The starting design was a 75-residue minibinder that laid one edge of its β-sheet against a strand of the target, a Cellulomonas protein of the polyketide cyclase / dehydrase and lipid transport family. All structures and binding effects here are model predictions, and experiments might show otherwise.

Target sequence: MGVPKETSASIEIPVNPDLAWRALTTAAGAPTEPPVWHLEHAAVTLDTFSPAEAAGGYGAWNGVEYRVSAHLVPRGARQTLVVLTAESDLEPHGIAGAARAARSRRQVRRDLEALAAAVGEQVARWSTTAG

Starting binder sequence: QKYSKAEVEYYAKKLPDGTLKVLLLFALIDYKKGKTEYIGPKEVIVKNEKEAIEAAKKHEKELRERYKDDLEELQ

Predicted structure:
């Protein structure tokens, strides 16, 4: 089995990285100590971050631990690509192991896609006077 | 999942000491669904843009090998 593949979701938003960071941290939940992002199927406890650039931590989906990261890629003065990734060391064994791994990966993807969408919605809300 | 194309993009930021902080972003493109999935980014520090390009080519080679079974390129 080769190097495990990542699960990712992304969104491109029309704001600079500082605002993208605020949108991400707002969408992922209120800061705690340690900072925790609350997703539908898991909580990600952050252990590293560089504001406006990146964040990383660990979470578990269906008992499978993932290294989760977010990166803010500046694509222009007012354009940021937000990339959310998750990677697991787990090598599935047998039919049951493969099924659990597939199920956890689907939940990871859904949670990352939902977070990316929430970031976009937050930015859209701020771009209007109602936001 | 079969993707139509893979490519690497890089984004550079000049640091105070004159070196470049470079983000290497691997993109898997699915033309049938009109979607792009991004893997990474990988961060490297290089001396100049020529080295950034070389780092991007190296990253692309590594990731193309990792994802070779998910690619069906016709170019």
């Amino acid at each position: 089995m080769g190097v495990p593949k990542e699960t990712s979701a992304s969104i491109e938003i029309p704001v600079n990285p500082d605002l993208a960071w605020r949108a991400l941290t707002t969408a992922a939940g209120a800061p705690t100590e340690p900072p925790v992002w609350h997703l539908e199927h898991a909580a990600v406890t952050l252990d590293t971050f560089s504001p406006a650039e990146a964040a990383g931590g660990y979470g578990a989906w269906n008992g499978v631990e993932y290294r989760v990261s977010a990166h803010l890629v500046p694509r222009g003065a007012r354009q940021t690509l937000v990339v959310l990734t998750a990677e697991s060391d787990l090598e599935p064994h047998g039919i049951a192991g493969a099924a659990r791994a597939a199920r956890s990966r689907r939940q990871v993807r859904r949670d990352l896609e939902a977070l990316a969408a929430a970031v976009g919605e937050q930015v859209a809300r701020w771009s209007t006077t109602a936001g | 999942q079969k993707y139509s194309k893979a490519e690497v993009e890089y984004y550079a930021k000049k640091l105070p000491d004159g070196t470049l902080k470079v983000l290497l972003l691997f993109a898997l493109i699915d033309y049938k669904k009109g979607k792009t999935e991004y893997i990474g980014p990988k961060e490297v520090i290089v001396k100049n843009e020529k080295e950034a390009i070389e780092a991007a080519k190296k990253h692309e080679k590594e990731l193309r090998e990792r994802y070779k079974d998910d690619l069906e390129e016709l170019q």

The binder's Tyr38 and Gly40 made backbone hydrogen bonds to target Ser8 and Glu6. Across the target's sheet, binder Tyr11 lay against target Val73 and Arg75, binder Tyr38 against target Leu81 and Val83, and binder Pro41 against target His71. Salt bridges joined binder Lys13 and Lys21 to target Glu53, and binder Glu37 to target Arg109. From the binder's helix, Arg66, Tyr67 and Asp70 reached the target's N-terminal segment.

In silico, the first mutant, Ile39 to Phe with Gly40 to Ser, greatly raised affinity for the target. Ile39 had rested against target Glu6, and the larger ring covered target Ser8 too. Ser40 kept the backbone hydrogen bond to that glutamate and added a side-chain bond, which glycine cannot offer. Binder Pro41, Arg66 and Tyr67 gained interactions with target Thr85, Glu87 and Glu6 respectively, while the bridge to target Arg109 lapsed. Neither change could be credited alone, and both entered the working design.

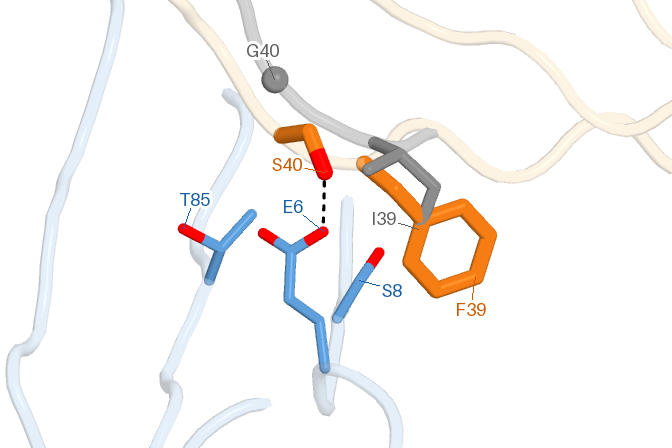
Ile39 to Phe and Gly40 to Ser, with old side chains gray, new ones orange, and target Glu6, Ser8 and Thr85 blue. The close-ups each come from a single predicted structure, whose polar contacts are dashed; some don't hold up in repeat predictions, and the text doesn't count them.

When Ser40 to Asn, Pro41 to Ile and Tyr67 to Phe were together set against the working design, the predicted advantage lay heavily with the working design. The mutant could not be placed reliably on the target. Removing the hydroxyls that bonded to target Glu6 may have contributed, as may losing the proline against target His71 and Thr85.

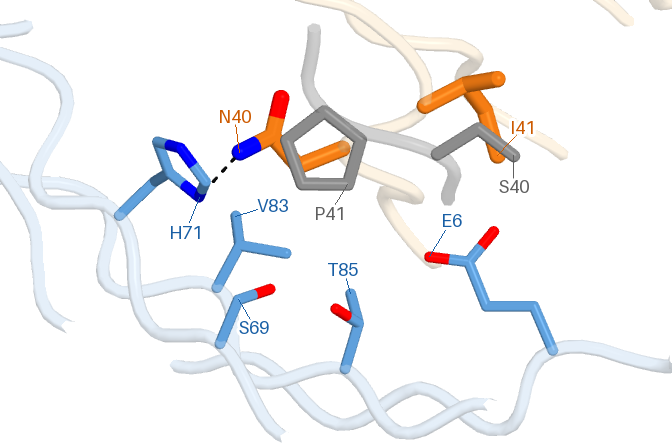
Ser40 to Asn and Pro41 to Ile, with target Glu6, His71 and Thr85.

Carrying Lys21 to Phe and Pro41 to Ile, the binder was expected to attach far less firmly. Again no convincing complex emerged. Phenylalanine could not replace the lysine's salt bridge to target Glu53, and isoleucine lacks the ring with which proline restrains a loop. Ile41 was common to this mutant and the previous one, but was not tested alone.

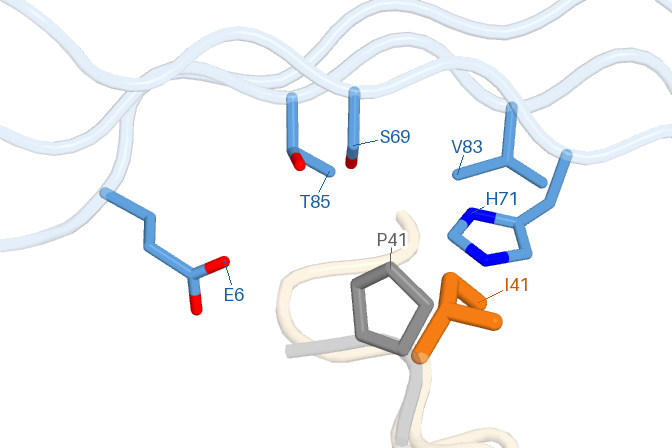
Pro41 to Ile, laid onto the working design's pose, with target His71, Val83 and Thr85.

Predicted affinity went down for the mutant combining Glu43 to Lys with Arg66 to Asn. Position 43 only grazed the target with either charge. The short, neutral Asn66 gave up the salt bridge to target Glu87, and binder Tyr67 and Asp70 lost their packing against target Lys5, suggesting that the helix had loosened its hold.

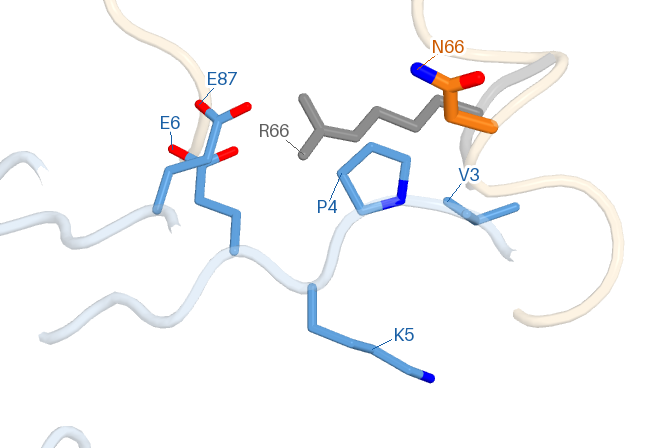
Arg66 to Asn, with target Lys5, Glu6 and Glu87.

Scoring Leu25 to Ile with Phe39 to Leu suggested poorer binding. Position 25 exchanged target Val83 for target Val73, while Leu39 merely brushed target Glu6 and Ser8, where the ring had lain. Binder Leu23, Pro41 and Arg66 also lost contacts with target His71, Thr85 and Glu87 respectively. Keeping these side chains hydrophobic was apparently insufficient without keeping their shapes.

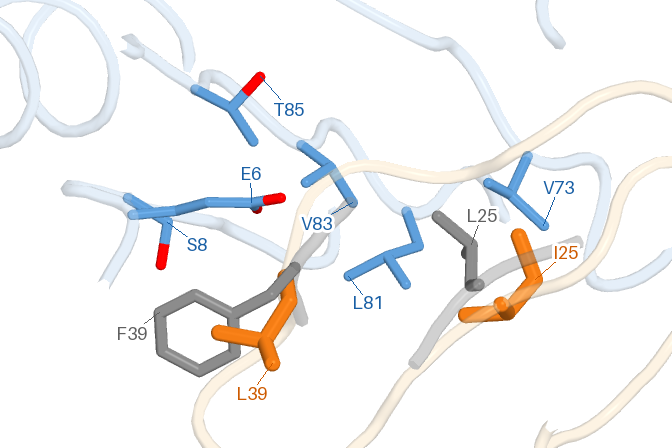
Leu25 to Ile and Phe39 to Leu, with target Glu6, Ser8, Val73 and Val83.

In silico, Tyr11 to Leu, Leu23 to Trp and Pro41 to His together lowered affinity sharply. Leu11 left target Val73 and Arg75, and neither Trp23 nor His41 found a lasting partner, whereas their smaller predecessors had both met target His71. Binder Ser40 also lost its hydrogen bonds to target Glu6. The added bulk may have pushed the strand edge out of place.

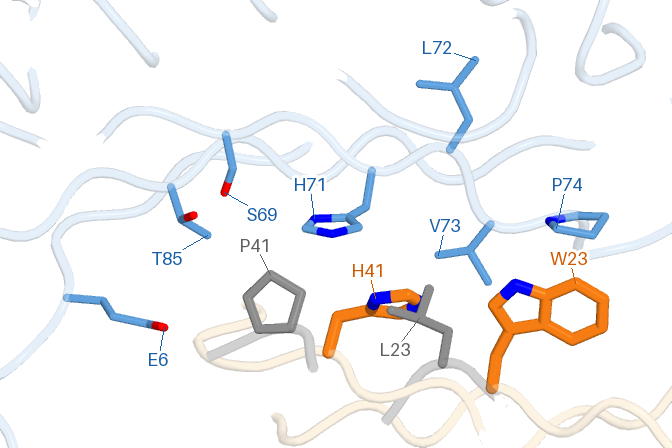
Leu23 to Trp and Pro41 to His, with target His71, Val73 and Thr85.

Ile53 to Glu, compared with the working design, was roughly a tie in modelled binding. This position in the binder's helix made no persistent contact with the target in either form, which probably explains why a new charge mattered so little. Ile53 was retained.

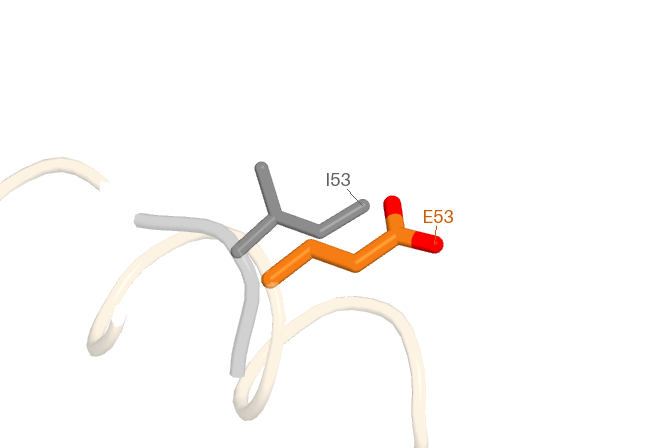
Ile53 to Glu, with no target residue near enough to be drawn.

With Tyr11 to Asp, Ser40 to Asn and Tyr67 to Glu, the binder was predicted to hold much less firmly. No dependable bound arrangement was found. The changes removed aromatic surface from beside target Val73, Arg75 and Lys5, and put an acid where Tyr67 had bonded to target Glu6, so lost packing and charge repulsion were both plausible causes.

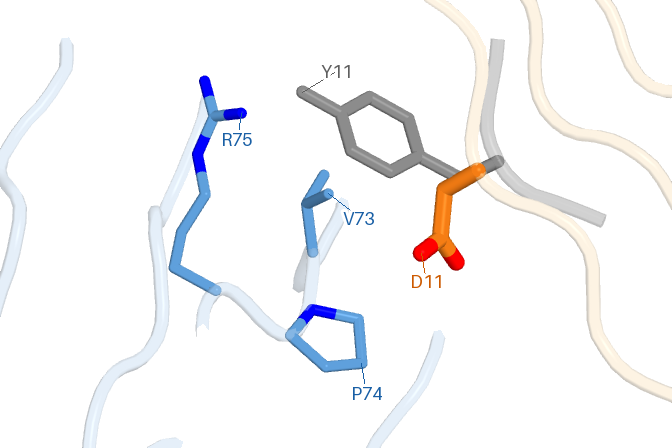
Tyr11 to Asp, with target Val73, Pro74 and Arg75.

Computed affinity fell for the mutant bearing Tyr11 to Glu, Lys21 to Glu and Leu23 to Phe. Glu11 formed a salt bridge with target Arg75, and Phe23 lay against target Val73 and Pro74 instead of target His71. However, Glu21 brought a like charge close to target Glu53, and binder Lys13 lost its bridge there as well. That disruption probably outweighed the new contacts.

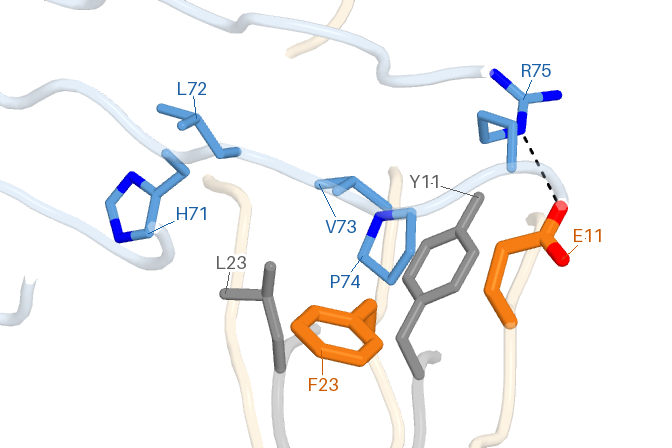
Tyr11 to Glu and Leu23 to Phe, with target His71, Val73, Pro74 and Arg75.

Scoring Leu63 to Gln pointed to better predicted binding. Neither residue made lasting contact with the target, but Arg66, about one turn along the binder's helix, gained a salt bridge to target Glu6. The benefit therefore seemed indirect, perhaps arising from how the polar glutamine let that arginine settle. Gln63 joined the working design.

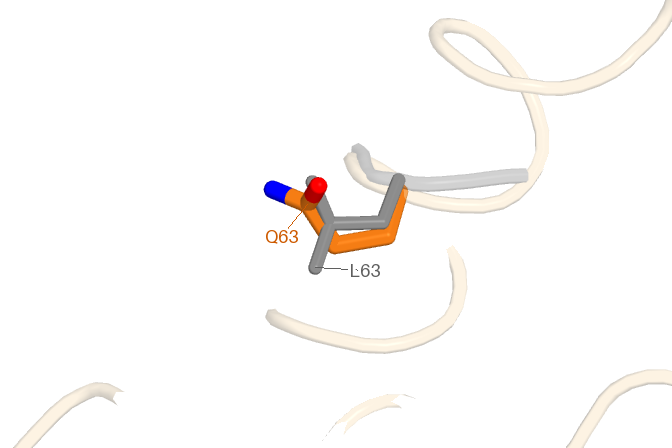
Leu63 to Gln, with no target residue near enough to be drawn.

In silico, Phe39 to Val with Gln63 to Met reduced affinity. Valine still met target Glu6 but no longer reached target Ser8, and Met63 stayed out of the interface. Binder Tyr67 lost its side-chain bond to target Glu6, although binder Glu37 gained a hydrogen bond to target Ser8. Either the missing ring or the missing glutamine could have been responsible.

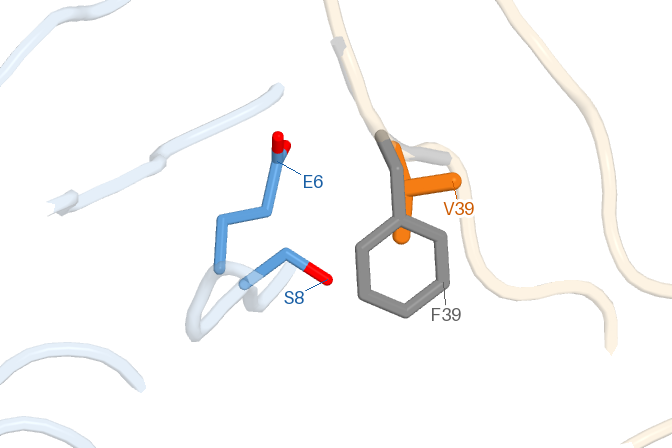
Phe39 to Val, with target Glu6 and Ser8.

Between the working design and a mutant with Phe39 to Leu, Ser40 to Gly and Asp70 to Glu, the prediction strongly favored the working design. Glu70 preserved the salt bridge to target Lys5, and Gly40 the backbone bond to target Glu6. Yet Leu39 made only glancing contact, and the hydroxyl bonds from binder positions 40 and 67 to target Glu6 disappeared. Backbone pairing appeared to need the support of these side chains.

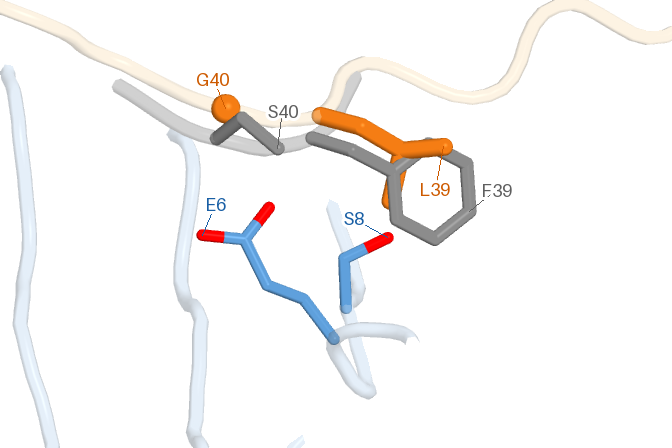
Phe39 to Leu and Ser40 to Gly, with target Glu6 and Ser8.

Carrying Phe39 to Arg and Pro41 to Asp, the binder was expected to attach far more weakly. Its position on the target became uncertain. Arginine might seem a natural partner for target Glu6, but both changes put charges where nonpolar rings had fitted against the target, and stripping water from those charges would probably be costly.

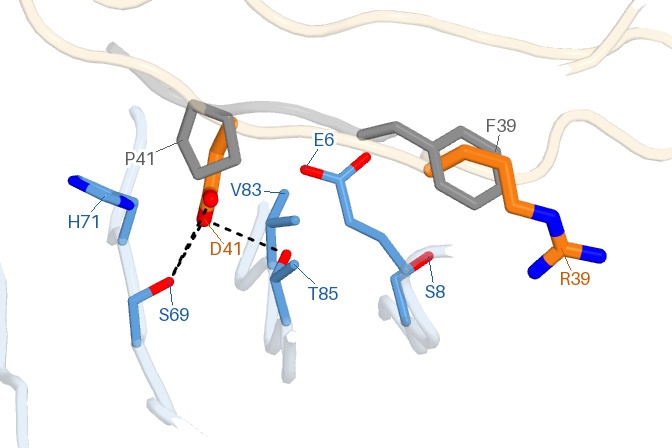
Phe39 to Arg and Pro41 to Asp, with target Glu6, Ser8, His71 and Thr85.

Predicted affinity dropped steeply for the single mutant Leu25 to Lys. In the working design the leucine had only skimmed target Val73, Leu81 and Val83, yet with lysine no credible complex was obtained. A positive charge facing this hydrophobic patch, near target Arg75, was the likely difficulty. Light contact did not mean that the position would accept any residue.

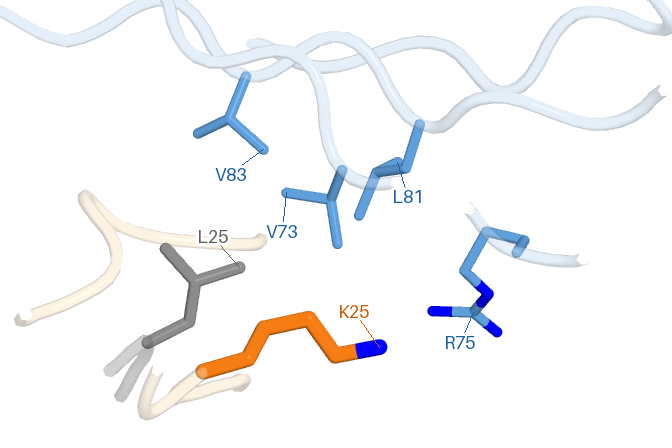
Leu25 to Lys, with target Val73, Arg75, Leu81 and Val83.

Modelling Leu28 to Met, Glu43 to Val and Asp70 to Met together suggested better binding. Position 28 remained out of contact, and Val43 only brushed target His71. The clearest difference was that Met70 traded the salt bridge to target Lys5 for nonpolar contact with target Pro4. Exposed salt bridges are often worth little, so the trade may have helped, though no mutant isolated it. All three changes were carried forward.

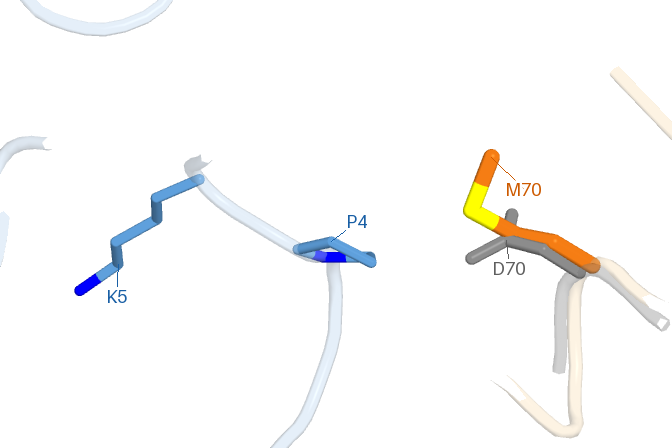
Asp70 to Met, with target Pro4 and Lys5.

In silico, the combination of Leu23 to Val, Arg66 to His and Met70 to Asn lowered affinity. Val23 fell short of target His71, and His66 leaned on target Lys5 in place of bridging to target Glu6 and Glu87. Asn70 stayed against target Pro4, and both it and binder Gln1 bonded to the backbone of target Gly2, but these additions at the chain end apparently did not compensate.

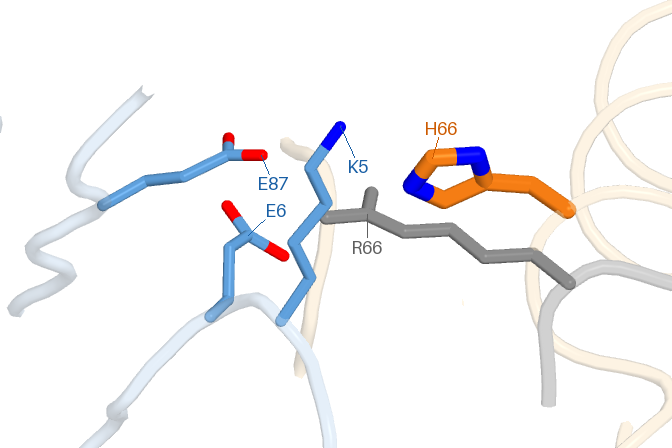
Arg66 to His, with target Lys5, Glu6 and Glu87.

Matched against Glu37 to Phe, the working design had the advantage in predicted binding. Glu37 had by then regained its salt bridge to target Arg109, whereas phenylalanine found no stable partner. Binder Tyr67 picked up contact with target Lys5, but the lost charge pair seemed to matter more.

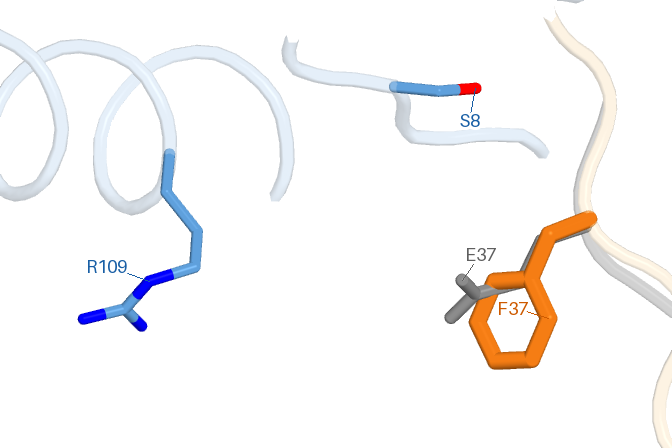
Glu37 to Phe, with target Ser8 and Arg109.

Predicted affinity for the mutant with Tyr11 to Arg and Glu37 to Ala went down. Arg11 rested against target Pro74 instead of target Val73 and Arg75, possibly repelled by the latter's charge. Ala37 could not bridge to target Arg109, a loss it shared with phenylalanine at that position.

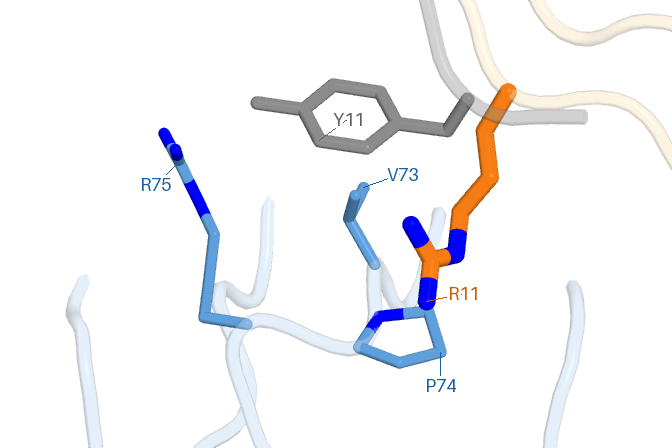
Tyr11 to Arg, with target Val73, Pro74 and Arg75.

The best design overall thus carried Leu28 to Met, Ile39 to Phe, Gly40 to Ser, Glu43 to Val, Leu63 to Gln and Asp70 to Met. It was predicted to bind far better than the starting design, with a confidently modelled interface.

Final binder sequence: QKYSKAEVEYYAKKLPDGTLKVLLLFAMIDYKKGKTEYFSPKVVIVKNEKEAIEAAKKHEKEQRERYKDMLEELQ

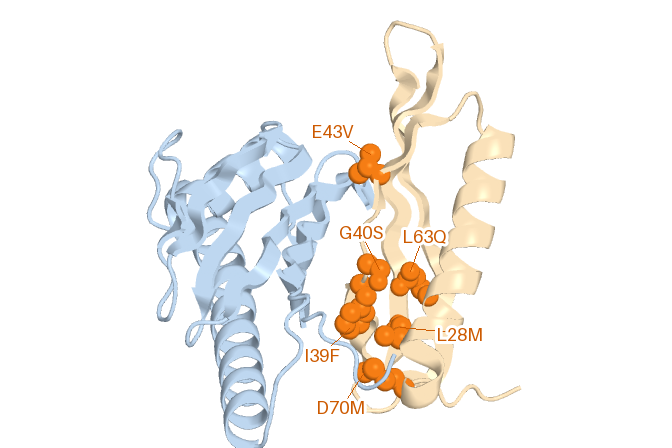
The final complex, with the target pale blue, the binder pale orange and the side chains that differ from the start as orange spheres.

Against this target, the predictions favored a binder whose backbone at positions 38 and 40 paired with target Ser8 and Glu6, with side chains reinforcing the junction. These were an aromatic ring at binder position 39, hydroxyls at 40 and 67 directed at target Glu6, and an arginine at 66 bridging target Glu6 and Glu87, perhaps assisted by binder Gln63. Over the target's sheet they favored the fitted, largely nonpolar surface of binder Tyr11, Leu23, Leu25, Tyr38 and Pro41. At the margins they favored binder lysines at 13 and 21 for target Glu53, an acid at 37 for target Arg109 and, less certainly, methionine at 70 for target Pro4.

Single changes gave the clearest predicted warnings, against lysine at binder position 25 and against replacing the acid at 37 with a ring. Combined changes argued more tentatively for avoiding smaller or charged residues at 39, replacement of Tyr11, Pro41 or Arg66, loss of the hydroxyls at 40 and 67, and a negative charge opposite target Glu53.